# Notes on a nanobody for a greasy, acid-edged patch

The target is a YcgL domain-containing protein from Idiomarinaceae. The binder is a nanobody, a single antibody domain that reaches its target mainly through three loops, CDR1, CDR2 and CDR3. Every structure here is a computer prediction, and the calls on binding come from scoring those models, not from experiment.

Target: MLVRILRSPKKADTYLYLPLKAEIDELPEVLQGLFTPEQLVTKLSITPERQLARISGVKLLEHLNTEGYYLQVPPPVVSLLRTPE

Starting nanobody: EVQLVESGGGLVQPGGSLRLSCTASGMILRIIAMGWYRQAPGNQRELAATIINDILTIYADSVKGRFTISRDKNTVYLQMNSLKPEDTAVYYCHLLSRIGRFDRPTYWGQGTQVTVSS

Residues are numbered sequentially along each chain, not by an antibody scheme. The site poses a mixed chemical problem. Target residues Leu27, Pro28, Val30, Leu31, Leu34, Leu71, Val73 and Pro76 offer a greasy surface that rewards burial, but Glu26 and Glu67 bring negative charge and Lys11 positive. A binder must cover the grease without stranding a charge.

## CDR1 and the tips of CDR2 and CDR3

Step 1 makes two mutations, Ile32→Val in CDR1 and Asn53→Lys in CDR2. The starting design has no reliable modelled pose, so the old contacts are unknown. The pair is less likely to bind, by the model, and the starting design stays the best design so far. The new side chains cannot be placed with confidence either, so the contacts offer no reason.

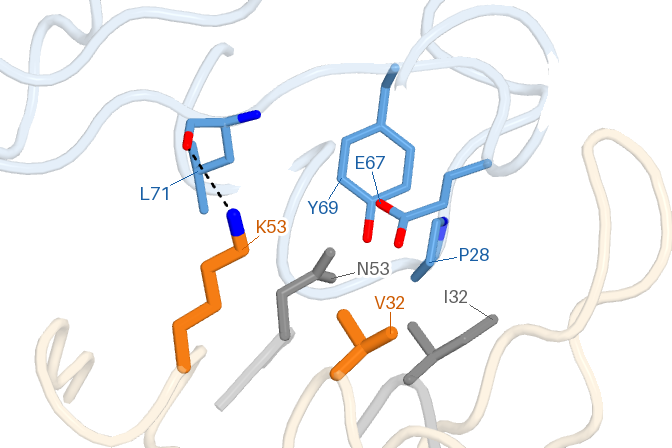
Close-up of Asn53→Lys and Ile32→Val, with old side chains gray, new ones orange, and target residues Pro28, Glu67, Tyr69 and Leu71 blue. Dashes in these pictures mark polar contacts in a single prediction; a bond that most other predictions lack is treated as absent in the text.

Step 2 returns to the starting design with Ile52→Met in CDR2 and Arg98→Lys and Arg101→Lys in CDR3. Again, no old contacts can be trusted. Predicted affinity is lower, and the mutations are dropped. Both arginine changes keep the positive charge, so loss of charge is not the answer; without a dependable pose, the cause stays open.

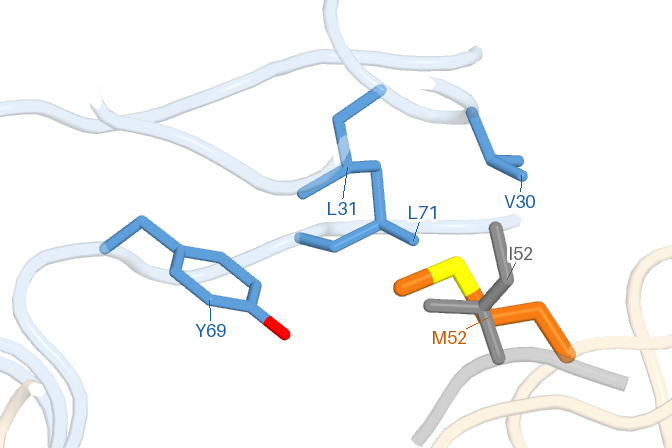
Close-up of Ile52→Met near target residues Val30, Leu31, Tyr69 and Leu71.

Step 3 tries Asp54→Gly and Thr57→Glu in CDR2 with Arg98→Asn in CDR3, still from the starting design. The trio is expected to be a stronger binder and becomes the best design so far. A usable pose now appears. Asn98 hydrogen-bonds to target Glu67 and rests against it, the backbone of Glu57 hydrogen-bonds to target Lys11, and Gly54 has no steady contact. Asparagine's polar side chain plausibly suits Glu67, though the three mutations cannot be separated.

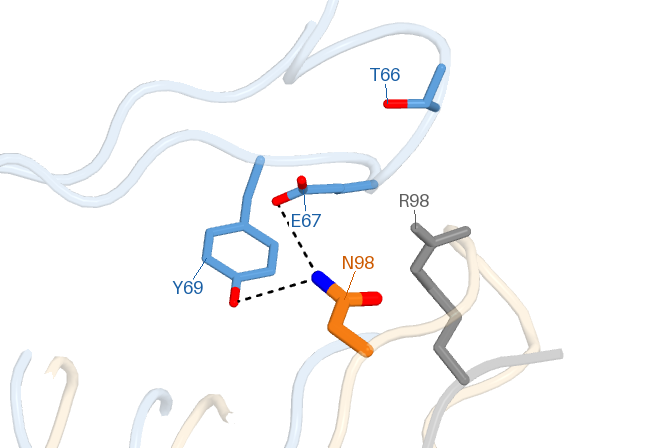
Close-up of Arg98→Asn beside target residues Thr66, Glu67 and Tyr69.

## The Glu67 edge and the Pro28 surface

Step 4 combines Arg30→Tyr, Asn53→Thr and Arg104→Val. In the best design so far, Arg30 forms a salt bridge with target Glu67, Asn53 only grazes Leu71 and Val73, and Arg104 lies on Pro28 while its side chain hydrogen-bonds to the backbone of Glu26 and Glu67. The combination is predicted to weaken binding greatly, and it is set aside. Its pose is no longer dependable. Losing two positive charges beside acidic residues may contribute.

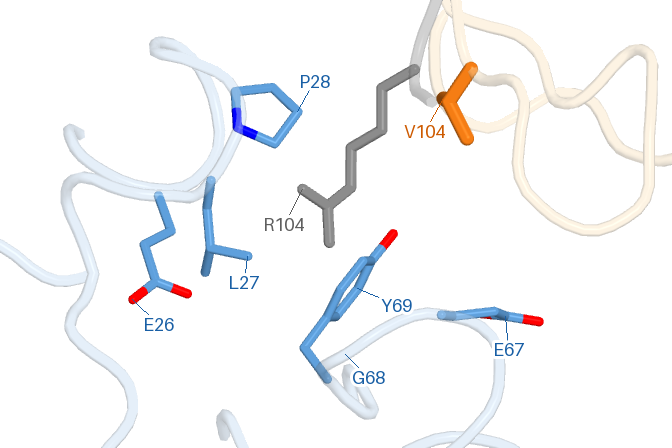
Close-up of Arg104→Val, laid onto the earlier design's pose, with target residues Glu26, Leu27, Pro28, Glu67, Gly68 and Tyr69.

Step 5 changes the same two arginines differently, Arg30→Asn and Arg104→Phe, and adds Ile32→Val. Ile32 lightly touches target Pro28, Leu31 and Tyr69. This design is much more likely to bind, by the model, and all three mutations are carried forward. Phe104 now covers Leu27, Pro28 and Tyr69, while Phe102 gains contact with Ala22 and Glu26, and Leu56 with Lys11. There are costs: the Arg30 salt bridge and the Asn98 hydrogen bond to Glu67 both go. A likely reason for the gain is that an aromatic ring suits this greasy surface better than a charged chain.

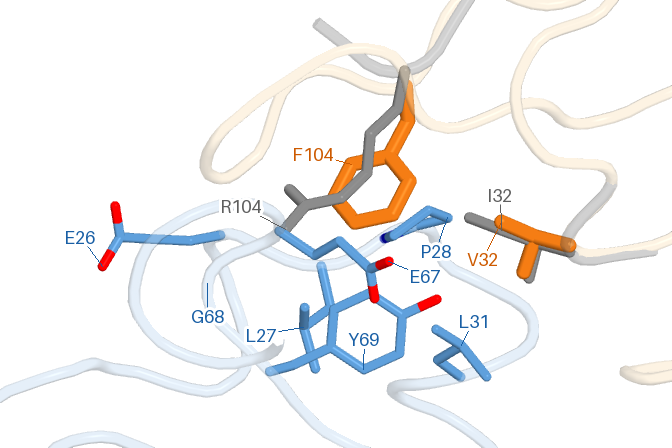
Close-up of Arg104→Phe and Ile32→Val, with target residues Glu26, Leu27, Pro28, Leu31, Glu67, Gly68 and Tyr69.

Step 6 tests Ile52→Leu and Phe104→Trp. Ile52 sits on target Val30, Leu31 and Leu34; Phe104 covers Leu27, Pro28 and Tyr69. Predicted affinity falls, so neither mutation is kept. Trp104 holds its old contacts and adds Leu31, but Leu52 keeps only Val30. Phe102 loses Ala22, Leu27 and a backbone hydrogen bond with Glu67, even as Arg101 gains a salt bridge with Glu26. Perhaps the larger tryptophan disturbs its neighbours, though Ile52→Leu could share the blame.

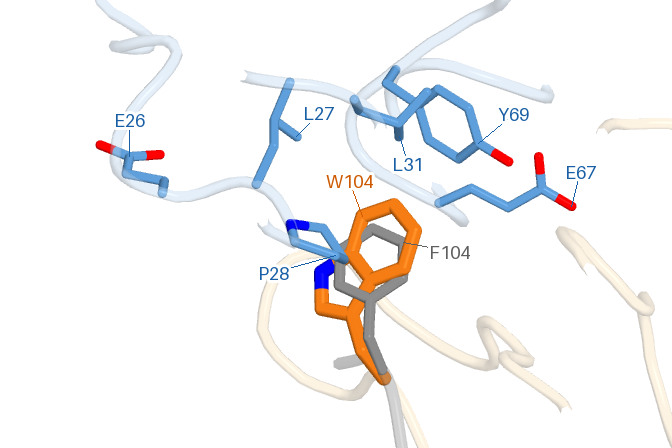
Close-up of Phe104→Trp, with target residues Glu26, Leu27, Pro28, Leu31, Glu67 and Tyr69.

## The CDR2 rim by Leu71 and Val73

Step 7 brings back Asn53→Lys, now with Ser97→Gln in CDR3. Asn53 makes light contact with target Leu71 and Val73; Ser97 has no steady contact. The pair is predicted to strengthen binding, and both mutations join the best design so far. Lys53 still touches only lightly, but its reach now includes Glu67 and Tyr69, while Gln97 remains without contact. Opposite charge near Glu67 may help. The same lysine appeared in the losing pair of step 1, so its value may depend on the surrounding design.

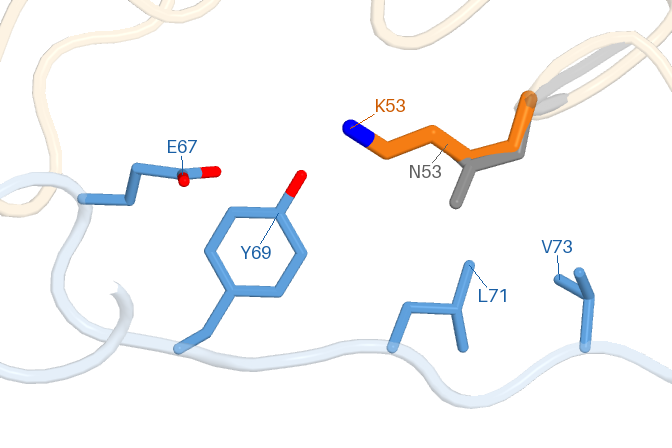
Close-up of Asn53→Lys near target residues Glu67, Tyr69, Leu71 and Val73.

Step 8 introduces Lys53→Tyr, Ile58→Thr and Arg101→Lys. Lys53 has the light contacts just described, Ile58 rests on target Leu34, and Arg101 pairs backbone to backbone with Thr66. The trio is expected to be a weaker binder and is not retained. Tyr53 actually gains a hydrogen bond to Tyr69 and firmer contact with Leu71 and Val73, and the Thr66 pairing survives. Thr58, however, only brushes Leu34 and Lys11, and Ile55 loses Pro76. Thinner greasy contact is one plausible reason.

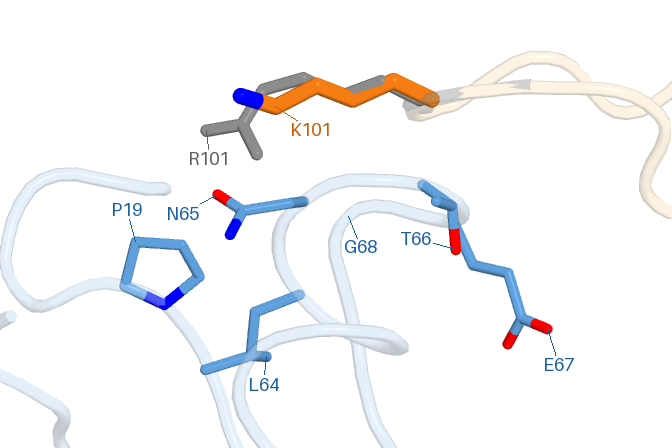
Close-up of Arg101→Lys, with target residues Pro19, Leu64, Asn65, Thr66, Glu67 and Gly68.

## CDR1 and CDR3 around Glu67

Step 9 combines Asn30→Tyr, Leu96→Trp and Phe102→Met. Asn30 hydrogen-bonds to target Glu67, and Leu96 rests on Pro28. Phe102 touches Leu18, Ala22, Glu26, Leu27 and Gly68, with a backbone hydrogen bond to Glu67. By the model, the new design is less likely to bind; the previous one stands. Tyr30 leans on Glu67 without that hydrogen bond, and Trp96 adds Glu29. Met102 loses Leu18 and Ala22, perhaps because its narrower chain covers less than a ring.

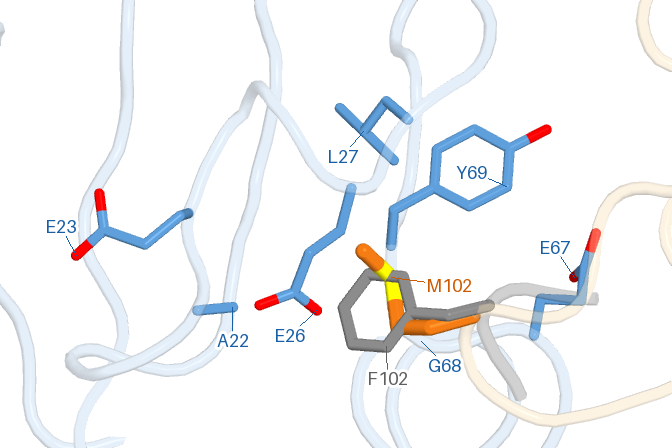
Close-up of Phe102→Met, with target residues Ala22, Glu23, Glu26, Leu27, Glu67, Gly68 and Tyr69.

Step 10 makes Asn98→Lys, Gly100→Arg and Arg101→Gln. Asn98 sits against target Glu67, Gly100 lightly meets Thr66 and Glu67, and Arg101 holds its backbone bond to Thr66. Predicted affinity drops sharply, and the mutations are discarded. No dependable pose remains. Lysine's charge should suit Glu67, so charge alone does not explain the loss; the bulk added at Gly100 is one suspect.

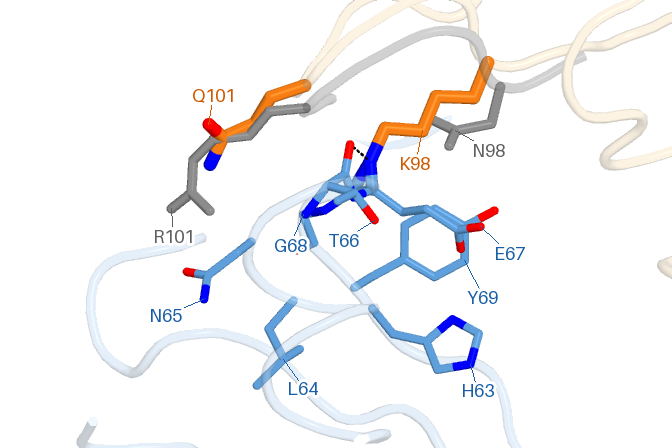
Close-up of Arg101→Gln and Asn98→Lys, with target residues His63, Leu64, Asn65, Thr66, Glu67, Gly68 and Tyr69.

Step 11 pairs Asn30→Asp with Val32→Ile. Asn30 has its hydrogen bond to target Glu67, and Val32 rests on Leu31. The pair is predicted to weaken binding severely and goes no further. Ile32 even gains Tyr69, but Asp30 places a negative charge close to Glu67, where repulsion is the likely trouble. Phe102 also loses Leu18.

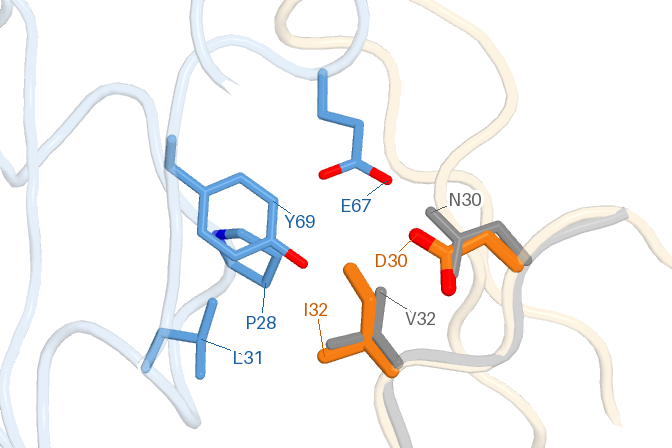
Close-up of Val32→Ile and Asn30→Asp, with target residues Pro28, Leu31, Glu67 and Tyr69.

## CDR2 at Lys11, CDR3 at Leu27 and Pro28

Step 12 trims three side chains: Glu57→Asp, Leu96→Val and Phe104→Ala. Glu57 offers its backbone to target Lys11, Leu96 rests on Pro28, and Phe104 covers Leu27, Pro28 and Tyr69. The trimmed design is expected to be a far weaker binder, so the longer side chains stay. Asp57 and Val96 keep their listed contacts, but Ala104 retains only Pro28, and Ile58 loses Leu34. Asn98 gains a hydrogen bond to Tyr69. The small alanine probably leaves greasy surface uncovered.

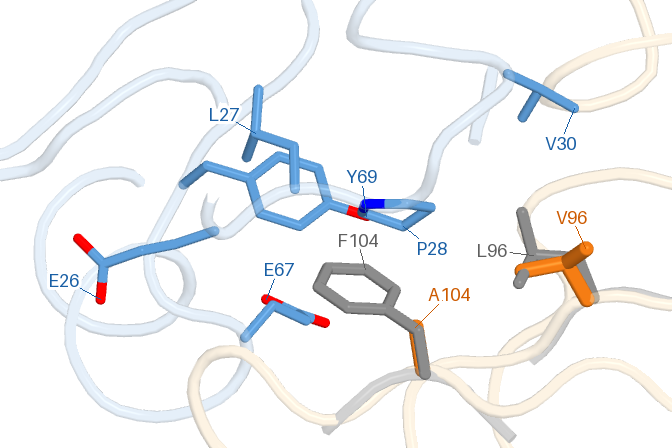
Close-up of Phe104→Ala and Leu96→Val, with target residues Glu26, Leu27, Pro28, Val30, Glu67 and Tyr69.

Step 13 replaces both CDR3 phenylalanines, with Phe102→Gln and Phe104→Leu. Their broad contacts, from target Leu18 to Gly68 and from Leu27 to Tyr69, are those already described. Binding becomes much less likely, by the model, and both rings are restored. The pose is lost. Polar glutamine is a poor match for the greasy part of Phe102's surroundings, a plausible but unisolated cause.

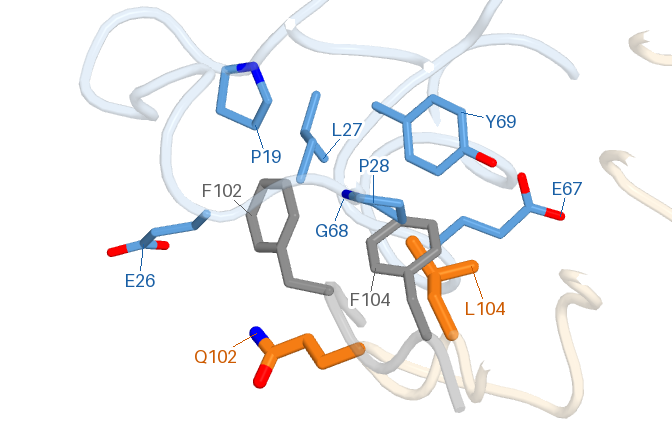
Close-up of Phe102→Gln and Phe104→Leu, with target residues Pro19, Glu26, Leu27, Pro28, Glu67, Gly68 and Tyr69.

Step 14 tries Lys53→Ile, Leu56→Gln and Phe104→His. Lys53 touches its four target neighbours lightly, Leu56 lies on Lys11, Val73 and Pro74, and Phe104 is unchanged from before. Predicted affinity is much lower, and nothing is carried forward. No reliable contacts survive to compare. More polar side chains at 56 and 104 may suit their greasy neighbours less well.

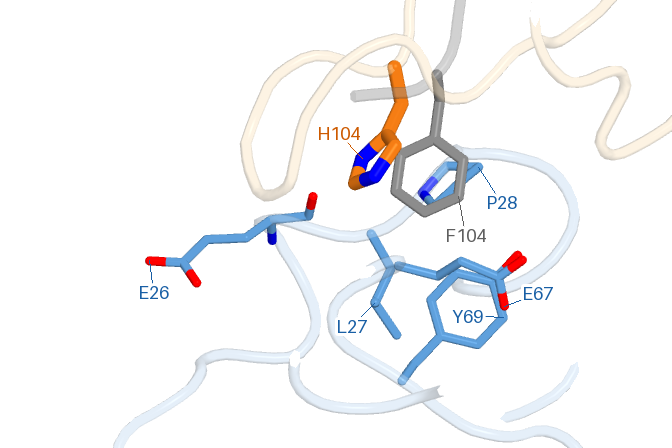
Close-up of Phe104→His, with target residues Glu26, Leu27, Pro28, Glu67 and Tyr69.

Step 15 keeps aromatic character in both places, with Phe102→Tyr and Phe104→His, against the same two phenylalanines. This too is predicted to weaken binding strongly, and the best design so far holds. Tyr102 merely grazes target Glu26 and loses the backbone bond to Glu67; His104 keeps only Pro28. Asn98 gains a hydrogen bond to Tyr69, but Ile52 loses Leu31. The added polarity may be what this surface tolerates poorly.

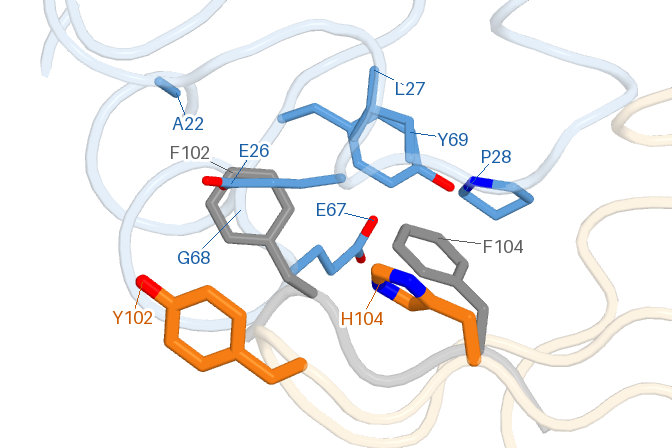
Close-up of Phe102→Tyr and Phe104→His, with target residues Ala22, Glu26, Leu27, Pro28, Glu67, Gly68 and Tyr69.

## Both ends of the interface

Step 16 changes Leu56→Glu, Glu57→Tyr and Asn98→Phe. Leu56 covers target Lys11, Val73 and Pro74, Glu57 bonds to Lys11 through its backbone, and Asn98 rests on Glu67. The trio is expected to be a much weaker binder and is rejected. Its pose is undependable. Glu56 could attract Lys11, yet a charge suits Val73 and Pro74 badly; which effect matters is unresolved.

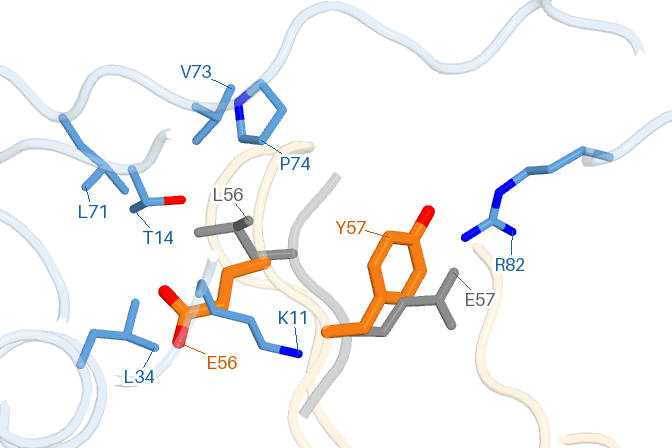
Close-up of Leu56→Glu and Glu57→Tyr, laid onto the earlier design's pose, with target residues Lys11, Thr14, Leu34, Leu71, Val73, Pro74 and Arg82.

Step 17 makes Arg101→Tyr and Phe104→Tyr. Arg101 has its backbone bond to target Thr66, and Phe104 its three greasy neighbours. Predicted affinity is far lower, so both mutations are dropped. Yet Tyr101 keeps that bond and adds Asn65, Thr66 and Gly68, while Tyr104 keeps all three neighbours and hydrogen-bonds to the backbone of Glu67. Val32 loses Leu31, and Phe102 loses Leu18 and Ala22. These contacts do not clearly explain so large a fall.

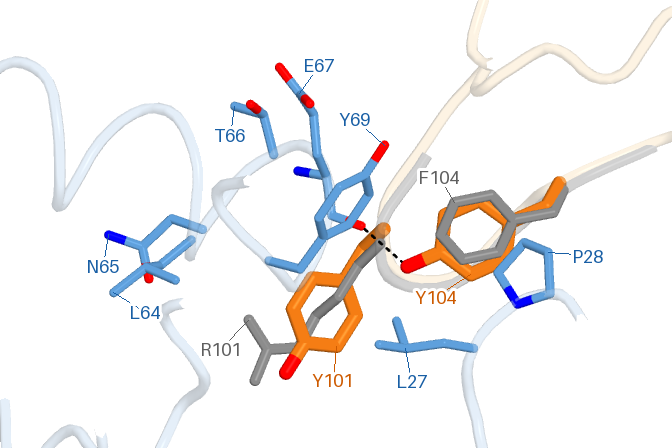
Close-up of Phe104→Tyr and Arg101→Tyr, with target residues Leu27, Pro28, Leu64, Asn65, Thr66, Glu67 and Tyr69.

Step 18 tests Phe102→Ile and Phe104→Asn, again against the two established rings. The model makes this design much less likely to bind, and the phenylalanines remain. Ile102 keeps only a backbone bond, now to target Thr66, and Asn104 turns to Glu67. Arg45 gains a salt bridge with Glu29, but Asn30 loses its bond to Glu67, Val32 loses Leu31 and Ile52 loses Val30. New polar contacts apparently do not repay the lost greasy ones.

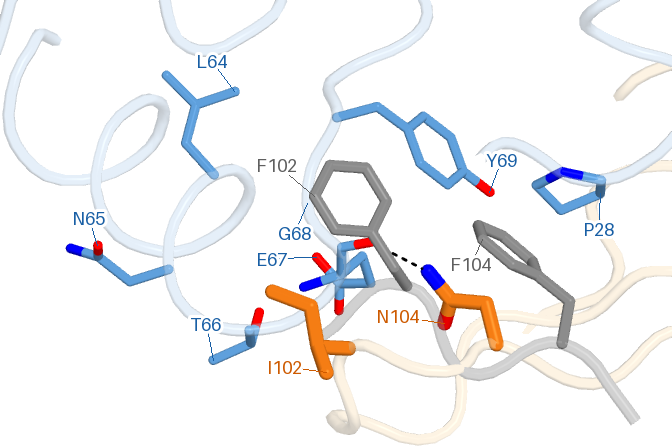
Close-up of Phe102→Ile and Phe104→Asn, with target residues Pro28, Leu64, Asn65, Thr66, Glu67, Gly68 and Tyr69.

The overall best is therefore the design from step 7, predicted to bind far better than the start.

Final nanobody: EVQLVESGGGLVQPGGSLRLSCTASGMILNIVAMGWYRQAPGNQRELAATIIKGILEIYADSVKGRFTISRDKNTVYLQMNSLKPEDTAVYYCHLLQNIGRFDFPTYWGQGTQVTVSS

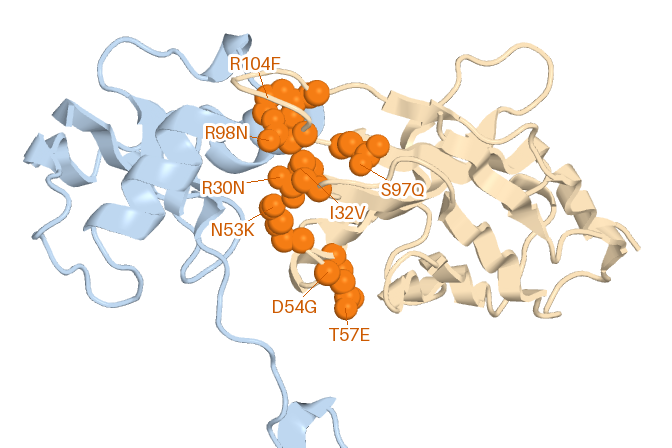
The whole final complex, with the target pale blue, the binder pale orange, and side chains that differ from the start as orange spheres.

## What this target wants from a binder

The predictions favor a greasy core with polar edges. In CDR3, Phe102 and Phe104 carry much of the interface around target Leu27 and Pro28. Every replacement tried for either phenylalanine belongs to a losing design, but always alongside other mutations, so the cost of each alone is unknown. Leu96 adds contact with Pro28.

In CDR2, the predictions favor greasy side chains at Ile52, Ile55, Leu56 and Ile58, facing Val30, Leu31, Leu34, Val73 and the nearby prolines. Polar replacements at 56 and 58 appear only in losing combinations. Lys53 does best in the later background, and Glu57 sits beside Lys11, though its modelled bond there comes from the backbone.

Near Glu67, small polar Asn30 and Asn98 fare best among the side chains tried. An acid at position 30 looks risky, while lysine at 98 shows that positive charge is no guarantee. Arg101 is best left alone, although its modelled bond to Thr66 is through the backbone.

No mutation was tested alone, so these are preferences to test, not settled rules.